# Fitting a helical minibinder to a bacterial HIT domain protein

The site on this bacterial HIT domain-containing protein poses a problem of mixed chemistry. Tryptophans, phenylalanines and aliphatic side chains lie among histidines, charged groups and exposed loop backbone, and a binder has to cover the greasy parts without stranding the polar ones. All structures here are computed, and each verdict rests on a predicted assessment of the interface rather than a measured affinity.

Target sequence: MGVIADFVSAANAGELPRAVCRLESGWVVLGDPQVLPGYCVLLADPVVGTLNDLRGDRRAAYLADMARVGDAVLAVTGCVRVNYGILGNVAPELHAHVFPRYADEPDDLRLKAVWHYEWNVAPPFAEAEHGALRDRLRAELVDPPS

Starting binder, 71 residues in three helices: GDLDEDTEYILRQMMFEFIFVASKHRVGKSDDDFREFKSDLNDAVENSDGKSIEEVRDEMKEALDEFREKR

The two are predicted to dock like this:
């Protein structure tokens, strides 16, 4: 039905190559395209409309999982900072974007929001290019240092 | 175009979100079809002078619907 629900259904069926792993609150997937390598999305499952539809322990779990994704991105990519975005103006089902930001980003983009990149011309997700990154993020999230 | 900074921010954010949504529909589409879709989104931004944000959004949605219907 909705876009996030369709992504979640594909991930549950093992039919989403960009899926990283399942967390308590939903699915971690690589974003597409990988303009900023390591860009992830936390898809809420069960699907809800907004962050504020979650309450108590479920909201806490979602926010904690979002931060865990950020931790994994920091550990795997060597980015200097993570930007988080919960939007929903176009896809009005809860999902959180997790964007790595790098010291060597172009000067005219480094201080701007990520959508100032040229997403419209970026190459799409490709297994040969991005599969190793997905697998490292999966390893970090599924078996974190304990 | 010569968009003010706030309008450019909104339109680029909106374009980003439509590209995110379109990634659901990539299966079975050629790279050229996806490139054409993304070009249509960029054209909506570049040709936005004098249009409301809602008009530009409607153009982007039309581009998405057209892309979804390709085989």
């Amino acid at each position: 039905m909705g876009v996030i629900a369709d992504f979640v259904s594909a991930a549950n069926a093992g039919e989403l190559p960009r899926a990283v792993c399942r967390l308590e609150s939903g699915w971690v997937v690589l974003g597409d395209p990988q303009v900023l390598p390591g860009y992830c999305v936390l898809l809420a499952d069960p699907v809800v409309g907004t962050l504020n539809d979650l309450r108590g322990d479920r909201r806490a779990a979602y926010l904690a999982d979002m931060a865990r994704v950020g931790d994994a991105v920091l550990a795997v990519t060597g980015c200097v900072r993570v930007n988080y975005g919960i939007l929903g103006n176009v896809a009005p089902e809860l999902h959180a974007h997790v964007f790595p930001r790098y010291a060597d980003e172009p000067d005219d983009l480094r201080l701007k929001a990520v959508w100032h990149y040229e997403w419209n011309v970026a190459p799409p997700f490709a297994e040969a290019e991005h599969g190793a990154l997905r697998d490292r993020l999966r390893a970090e999230l599924v078996d974190p240092p304990s | 175009g010569d968009l003010d900074e706030d309008t450019e921010y909104i339109l680029r954010q909106m374009m980003f979100e439509f590209i995110f949504v379109a990634s659901k529909h990539r299966v079975g589409k050629s790279d050229d079809d996806f490139r054409e879709f993304k070009s249509d989104l960029n054209d909506a931004v570049e040709n936005s002078d004098g249009k409301s944000i809602e008009e530009v959004r409607d153009e982007m949605k039309e581009a998405l619907d057209e892309f979804r219907e390709k085989r």

Helix 1 supplies most of the starting contacts, with helix 2 alongside. Each round mutates the working design, the best so far, and is judged against it. Residues belong to the binder unless marked as the target's.

## Helix 2 and the target's Asn120

Round 1 changes Ser39 to Asn, at a helix 2 position with no steady target contact. The mutation is predicted to improve binding and enters the working design. Asn39 forms a hydrogen bond with target Asn120, probably because its amide reaches farther than the serine hydroxyl. Glu17 and Ser23 also gain hydrogen bonds to the target.

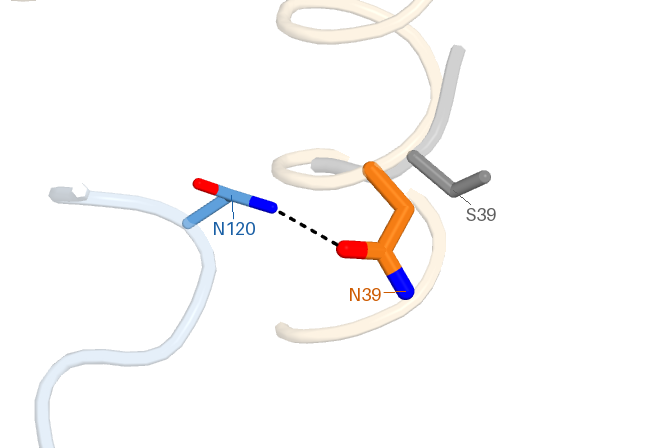
Ser39 to Asn beside target Asn120, with the old side chain in gray, the new one in orange and the target in blue. In every panel, a dashed line is a polar contact in that particular model; the description keeps to bonds found in a majority of the models.

Round 2 pairs Gln13 to Glu with Lys38 to Met. Gln13, on helix 1, rests against target Leu87 and Trp115, while Lys38 touches target Asn120 and hydrogen-bonds to the backbone of target Ala122. By the model, the new design is more likely to bind, so both mutations stay. Glu13 keeps the same neighbors. Met38 exchanges the hydrogen bond for contact with target Pro33, and nearby Asp31 and Phe34 settle against target Pro124. An uncharged chain may suit these prolines, although neither mutation is tested alone.

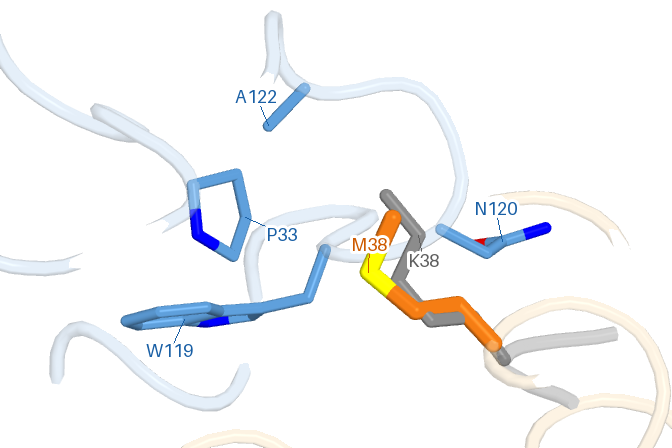
Lys38 to Met among target Pro33, Trp119, Asn120 and Ala122.

## Helix 1 against the target's first helix and the Val90 loop

Round 3 makes Lys24 to Ala and Val27 to Leu. Lys24, late in helix 1, lies against target Val3, Asp6 and Phe7 and forms a salt bridge with that aspartate. Val27, in the following loop, has no lasting contact. The pair is predicted to be strongly advantageous and is carried forward. Ala24 touches only target Phe7, Leu27 grazes target Glu15, and His25 now hydrogen-bonds to target Asp6. A small side chain may let the two helices fit more comfortably. The credit cannot be divided, but the salt bridge appears dispensable.

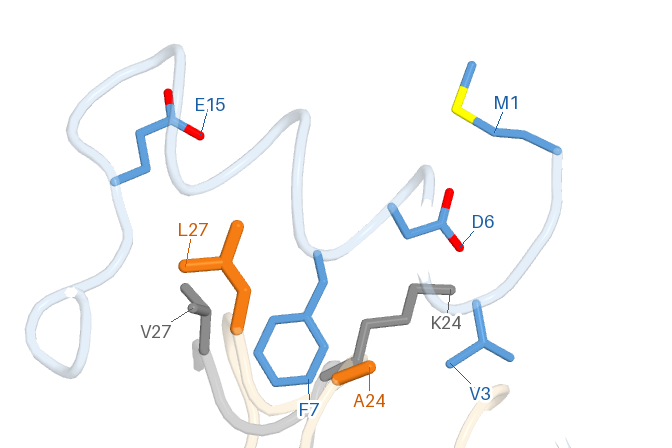
Lys24 to Ala and Val27 to Leu near target Val3, Asp6, Phe7 and Glu15.

Round 4 changes Glu17 to Val. From the middle of helix 1, the glutamate contacts target Leu87, Asn89 and Val90 and hydrogen-bonds to the backbone of the latter two. This mutation is expected to hurt badly and is dropped. Val17 retains only the contact with target Val90. A carboxylate can accept hydrogen bonds from a loop's backbone NH groups, and the short, nonpolar valine presumably leaves them without a partner.

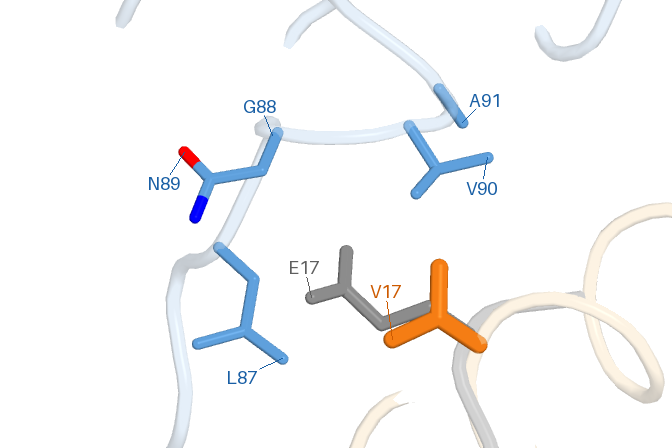
Glu17 to Val at the target loop from Leu87 to Ala91.

## The face around the target's Trp115, Trp119 and Asn120

Round 5 combines Asn42 to Gln, Lys61 to Gln and Arg68 to Lys. Asn42, on helix 2, touches target Asn120, and the other two sit on helix 3 without steady target contacts. The set is predicted to be tolerated but brings no gain, so the working design stands. Gln42 meets the same target residue and the helix 3 positions remain out of contact, which fits the neutral result.

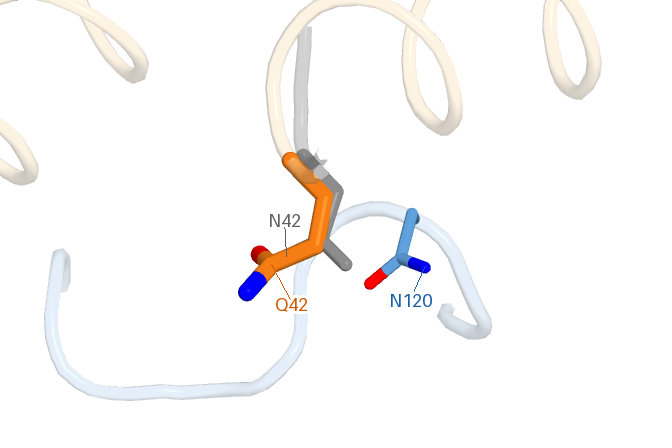
Asn42 to Gln next to target Asn120.

Round 6 tries Arg12 to Leu, Glu13 to Asp and Arg57 to Lys. The first two lean on target Trp115 from helix 1, while Arg57, on helix 3, has no regular target partner. The model makes this variant less likely to bind, and it is set aside. Leu12 and Asp13 still touch target Trp115, Leu12 adds target His116, and Lys57 stays clear. Shorter chains might cover the indole ring less well, but the contacts do not establish a cause.

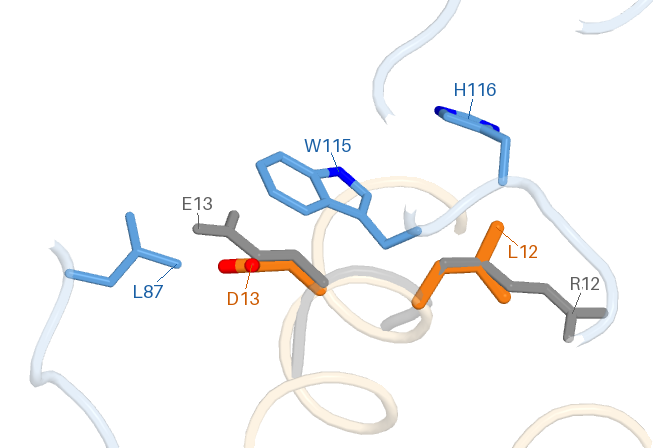
Arg12 to Leu and Glu13 to Asp near target Leu87, Trp115 and His116.

Round 7 repeats Asn42 to Gln, this time with Val45 to Ile. Of these helix 2 residues, only Asn42 contacts the target, at Asn120. Predicted binding is essentially unchanged, and neither mutation is kept. Gln42 preserves that contact, and the extra carbon of Ile45 finds nothing on the target to rest against.

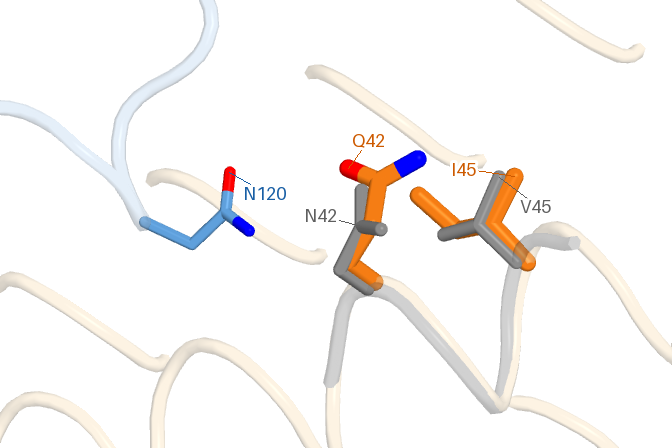
Asn42 to Gln and Val45 to Ile, with target Asn120.

Round 8 changes Phe16 to Met and Arg35 to His. Phe16, on helix 1, occupies an aromatic pocket of target Tyr39, His97, Phe99, Trp115 and Trp119. Arg35, on helix 2, hydrogen-bonds to the backbone of target Asn120. The pair is expected neither to help nor to hurt and is not adopted. Met16 reaches every pocket residue except target Tyr39, and His35 keeps the hydrogen bond while adding target Pro124. Methionine's flexible, polarizable chain seems a workable substitute for a ring here.

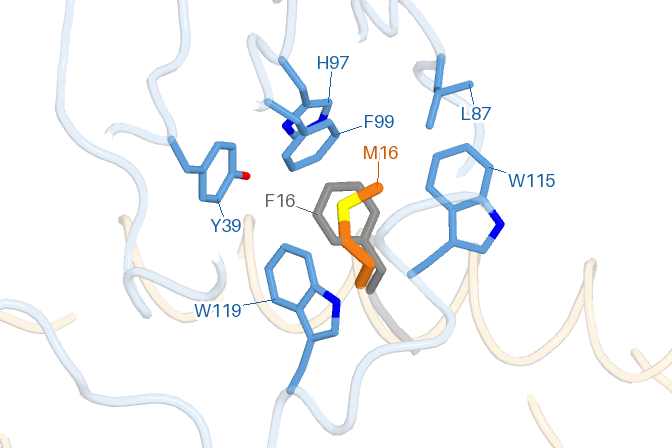
Phe16 to Met among target Tyr39, His97, Phe99, Trp115 and Trp119.

Round 9 shortens the neighbor of target Asn120, changing Asn42 to Ser. By the model, binding is about as likely as before, so asparagine remains. Serine still makes the contact, suggesting that the amide is unnecessary. Arg12 picks up a salt bridge to target Glu118 with no evident net benefit.

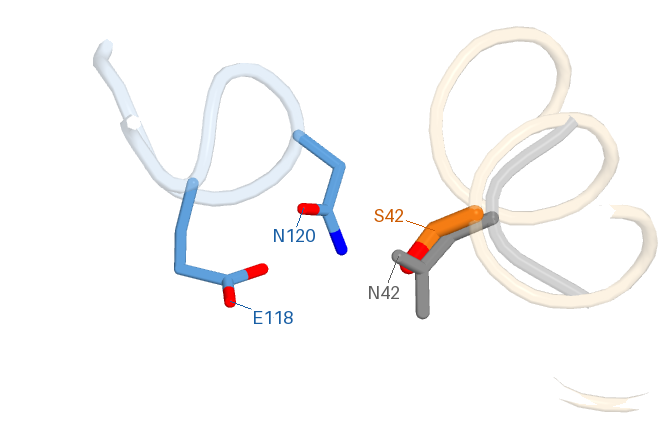
Asn42 to Ser, with target Glu118 and Asn120.

Round 10 combines Asn42 to Gln, again beside target Asn120, with Ser48 to Ala in a loop that makes no steady contact. Both are predicted to be tolerated, without an advantage that would carry them forward. Gln42 holds its usual contact and Ala48 gains none. Position 42 appears indifferent to the length of these polar side chains.

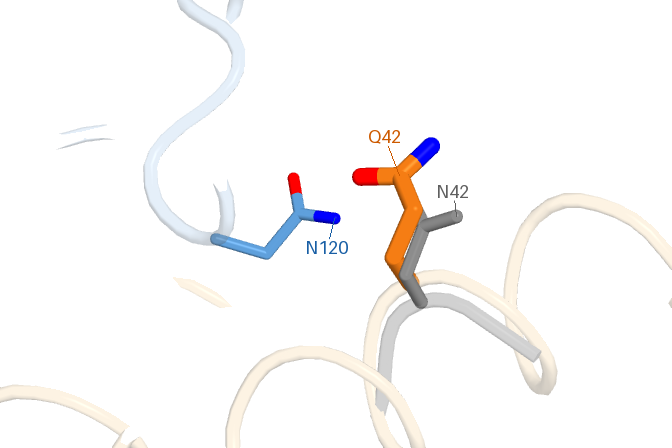
Asn42 to Gln alongside target Asn120.

Round 11 makes Met15 to Tyr and Phe16 to Leu on helix 1. Met15 touches target Asn120, and Phe16 fills the aromatic pocket. The combination is predicted to impair binding and is discarded. Tyr15 lies against target Trp119 and hydrogen-bonds to its backbone, while Leu16 keeps the same partners that methionine did. Glu17, however, loses its hold on target Asn89 and bonds to target His95 and His97. One or both mutations may shift the helix away from its preferred fit against the loop.

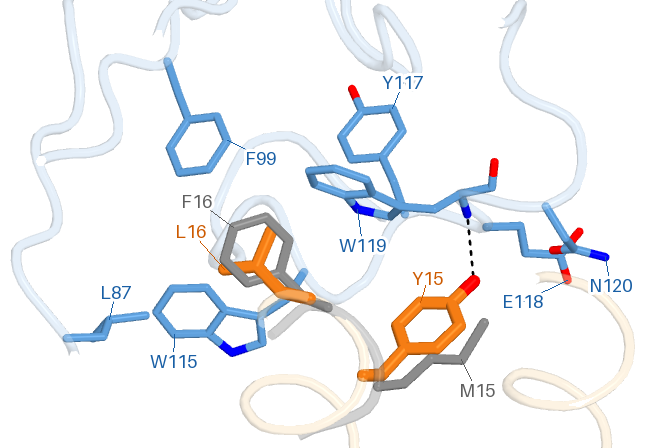
Met15 to Tyr and Phe16 to Leu near target Phe99, Trp115, Trp119 and Asn120.

## The target's Asp6, Phe7 and flanking prolines

Round 12 brings together His25 to Tyr, Asn42 to Leu and Arg71 to Gln. His25, at the end of helix 1, hydrogen-bonds to target Asp6. Asn42 touches target Asn120, and the terminal Arg71 has no stable contact. The trio is expected to help, and all three join the working design. Tyr25 keeps the hydrogen bond and also lies against target Val3 and Asp6, whereas Leu42 only brushes target Asn120 and Gln71 stays free. A larger ring that retains a donor is a plausible source of the gain, though no round isolates it.

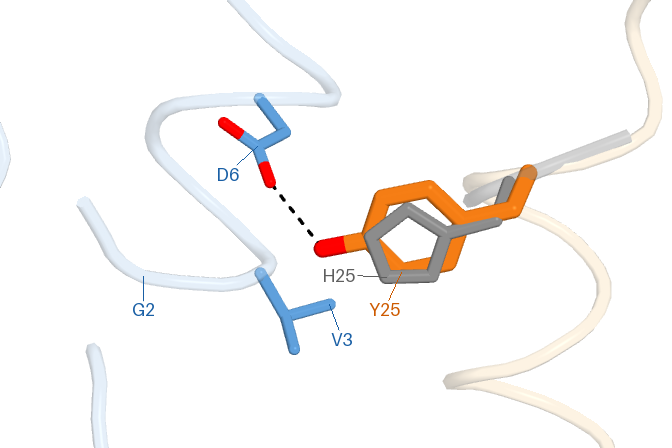
His25 to Tyr beside target Gly2, Val3 and Asp6.

Round 13 changes Phe20 to Tyr and Asp31 to Ala. Phe20, on helix 1, is enclosed by target Ile4, Phe7, Val41, His95 and His97, and Asp31, on helix 2, touches target Pro124. The model rates this variant far less likely to bind, and it goes no further. Both replacements keep their predecessors' neighbors, so contacts alone do not explain the drop. Burying a hydroxyl in a snug, largely nonpolar pocket could be costly, but losing the aspartate may also matter.

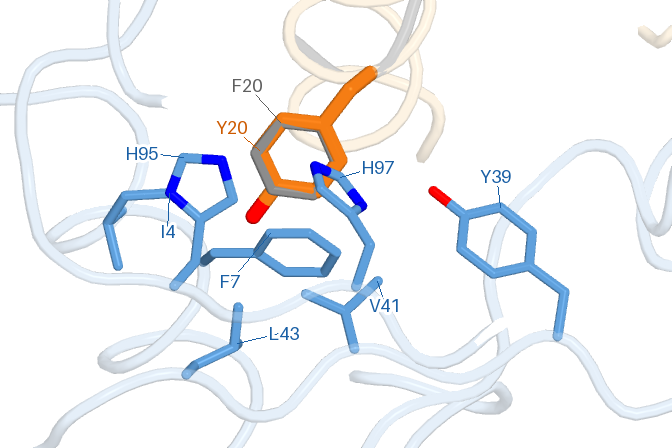
Phe20 to Tyr among target Ile4, Phe7, Val41, His95 and His97.

Round 14 tries Glu13 to Gln, Arg35 to Lys and Met38 to Leu. Glu13 contacts target Leu87 and Trp115, Arg35 now only skims target Asn120 and Pro124, and Met38 spans target Pro33, Trp119 and Asn120. The set is predicted to be neutral, leaving the working design as it is. Gln13 retains target Trp115, Lys35 rests on target Pro124, and Leu38 keeps only target Asn120. These positions seem to accept conservative changes, though new hydrogen bonds from Arg12 and Glu17 could offset the lost contacts.

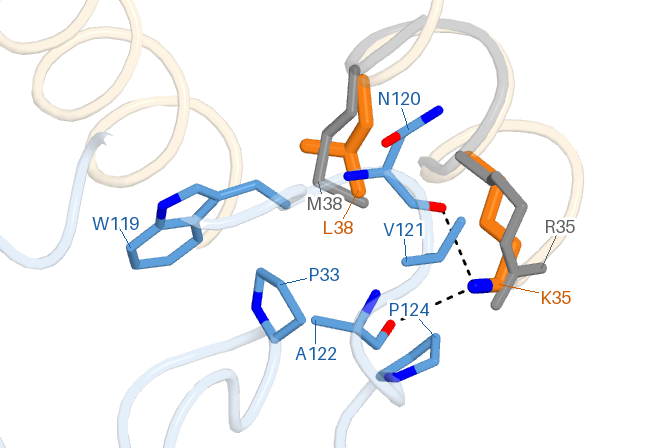
Arg35 to Lys and Met38 to Leu near target Pro33, Trp119, Asn120 and Pro124.

## The middle of helix 1

Round 15 changes Glu17 to Phe. In the working design, the glutamate touches target Leu87, Asn89 and Val90 and hydrogen-bonds to the backbone of target Gly88, Asn89 and Val90. The mutation is predicted to be damaging and is not retained. Phe17 touches the same three residues but forms none of the hydrogen bonds. Together with the larger penalty for valine, this suggests that bulk recovers some of the fit but cannot replace the carboxylate.

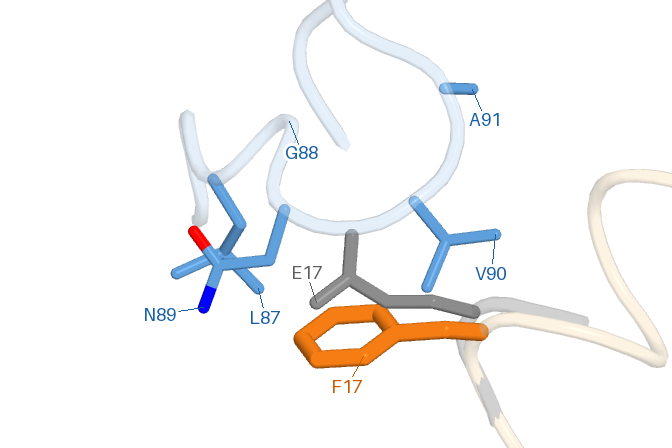
Glu17 to Phe against target Leu87, Gly88, Asn89 and Val90.

Round 16 pairs Ile19 to Pro with Gln71 to Arg. Ile19 rests on target Trp119, while Gln71 makes no steady contact. Predicted binding is severely impaired, and both mutations are dropped. Pro19 leaves the tryptophan and only grazes target Asp32 and Pro33, and Glu17 loses two backbone hydrogen bonds. Proline lacks the NH that a helix needs, so distortion of helix 1 is a likelier cause than the restored Arg71, which remains out of contact.

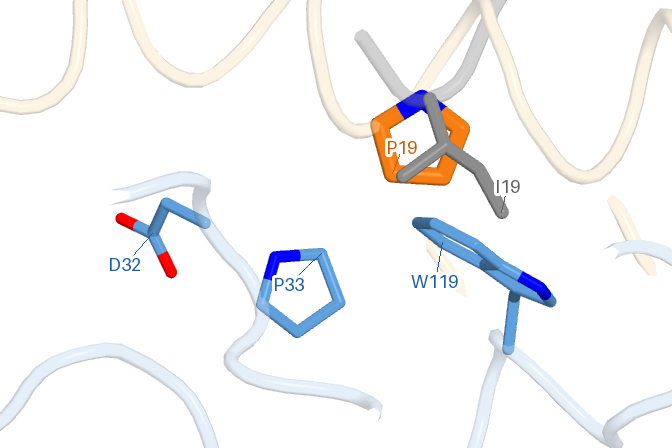
Ile19 to Pro near target Asp32, Pro33 and Trp119.

Round 17 combines Arg12 to Leu with Phe16 to Leu. Arg12 lies on target Trp115 and His116, and Phe16 contacts target Leu87, His97, Phe99, Trp115 and Trp119. The pair is expected to hurt and is not kept. Leu12 holds both contacts, but Leu16 reaches only the two tryptophans. Branched leucine may fill the pocket less well than phenylalanine or methionine. Each of these mutations also appears in an earlier variant with impaired predicted binding, yet neither is ever tested alone.

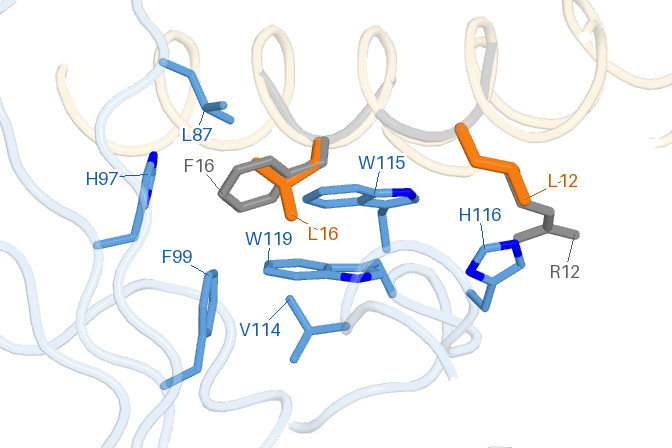
Arg12 to Leu and Phe16 to Leu among target His97, Phe99, Trp115, His116 and Trp119.

## The complex and what the target asks of a binder

The best design overall comes from round 12. It carries Glu13, Ala24, Tyr25, Leu27, Met38, Asn39, Leu42 and Gln71 as its mutations. Its interface is modelled with confidence, and it is predicted to be far more likely to bind than the starting design.

Final binder: GDLDEDTEYILREMMFEFIFVASAYRLGKSDDDFREFMNDLLDAVENSDGKSIEEVRDEMKEALDEFREKQ

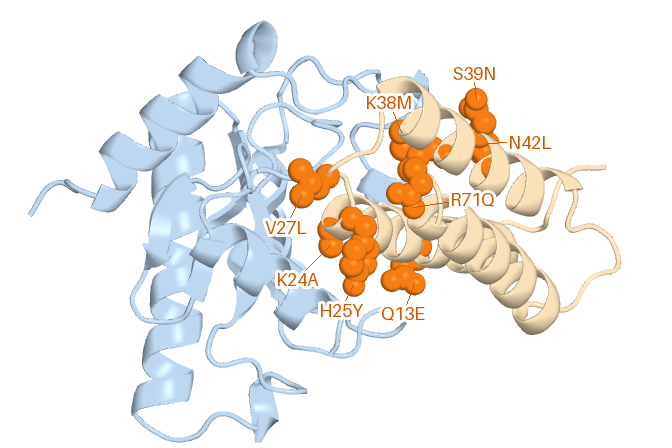
The whole final complex, with the target in pale blue, the binder in pale orange and side chains that differ from the start as orange spheres.

The predictions favor an unbroken helix 1 that presents two hydrophobic anchors and a carboxylate. Position 16 suits phenylalanine, or possibly methionine, between target Phe99, Trp115 and Trp119. Position 20 suits phenylalanine against target Ile4, Phe7 and Val41. Between them, Glu17 pairs with the backbone of target Gly88 to Val90, the requirement best supported by single mutations. Ile19 covers target Trp119, and long side chains at 12 and 13 lie on target Trp115.

Toward the edges, the favored design has a small residue at 24 against target Phe7 and an aromatic hydrogen-bond donor at 25 for target Val3 and Asp6. On helix 2, it places an uncharged chain at 38 near target Pro33 and an amide at 39 for target Asn120. Of these edge features, only Asn39 is tested alone. Positions 35 and 42 appear permissive.

The predictions argue most directly against nonpolar replacements for Glu17. On evidence from combined mutations, they also disfavor proline at 19, tyrosine at 20 and leucine at 12 or 16.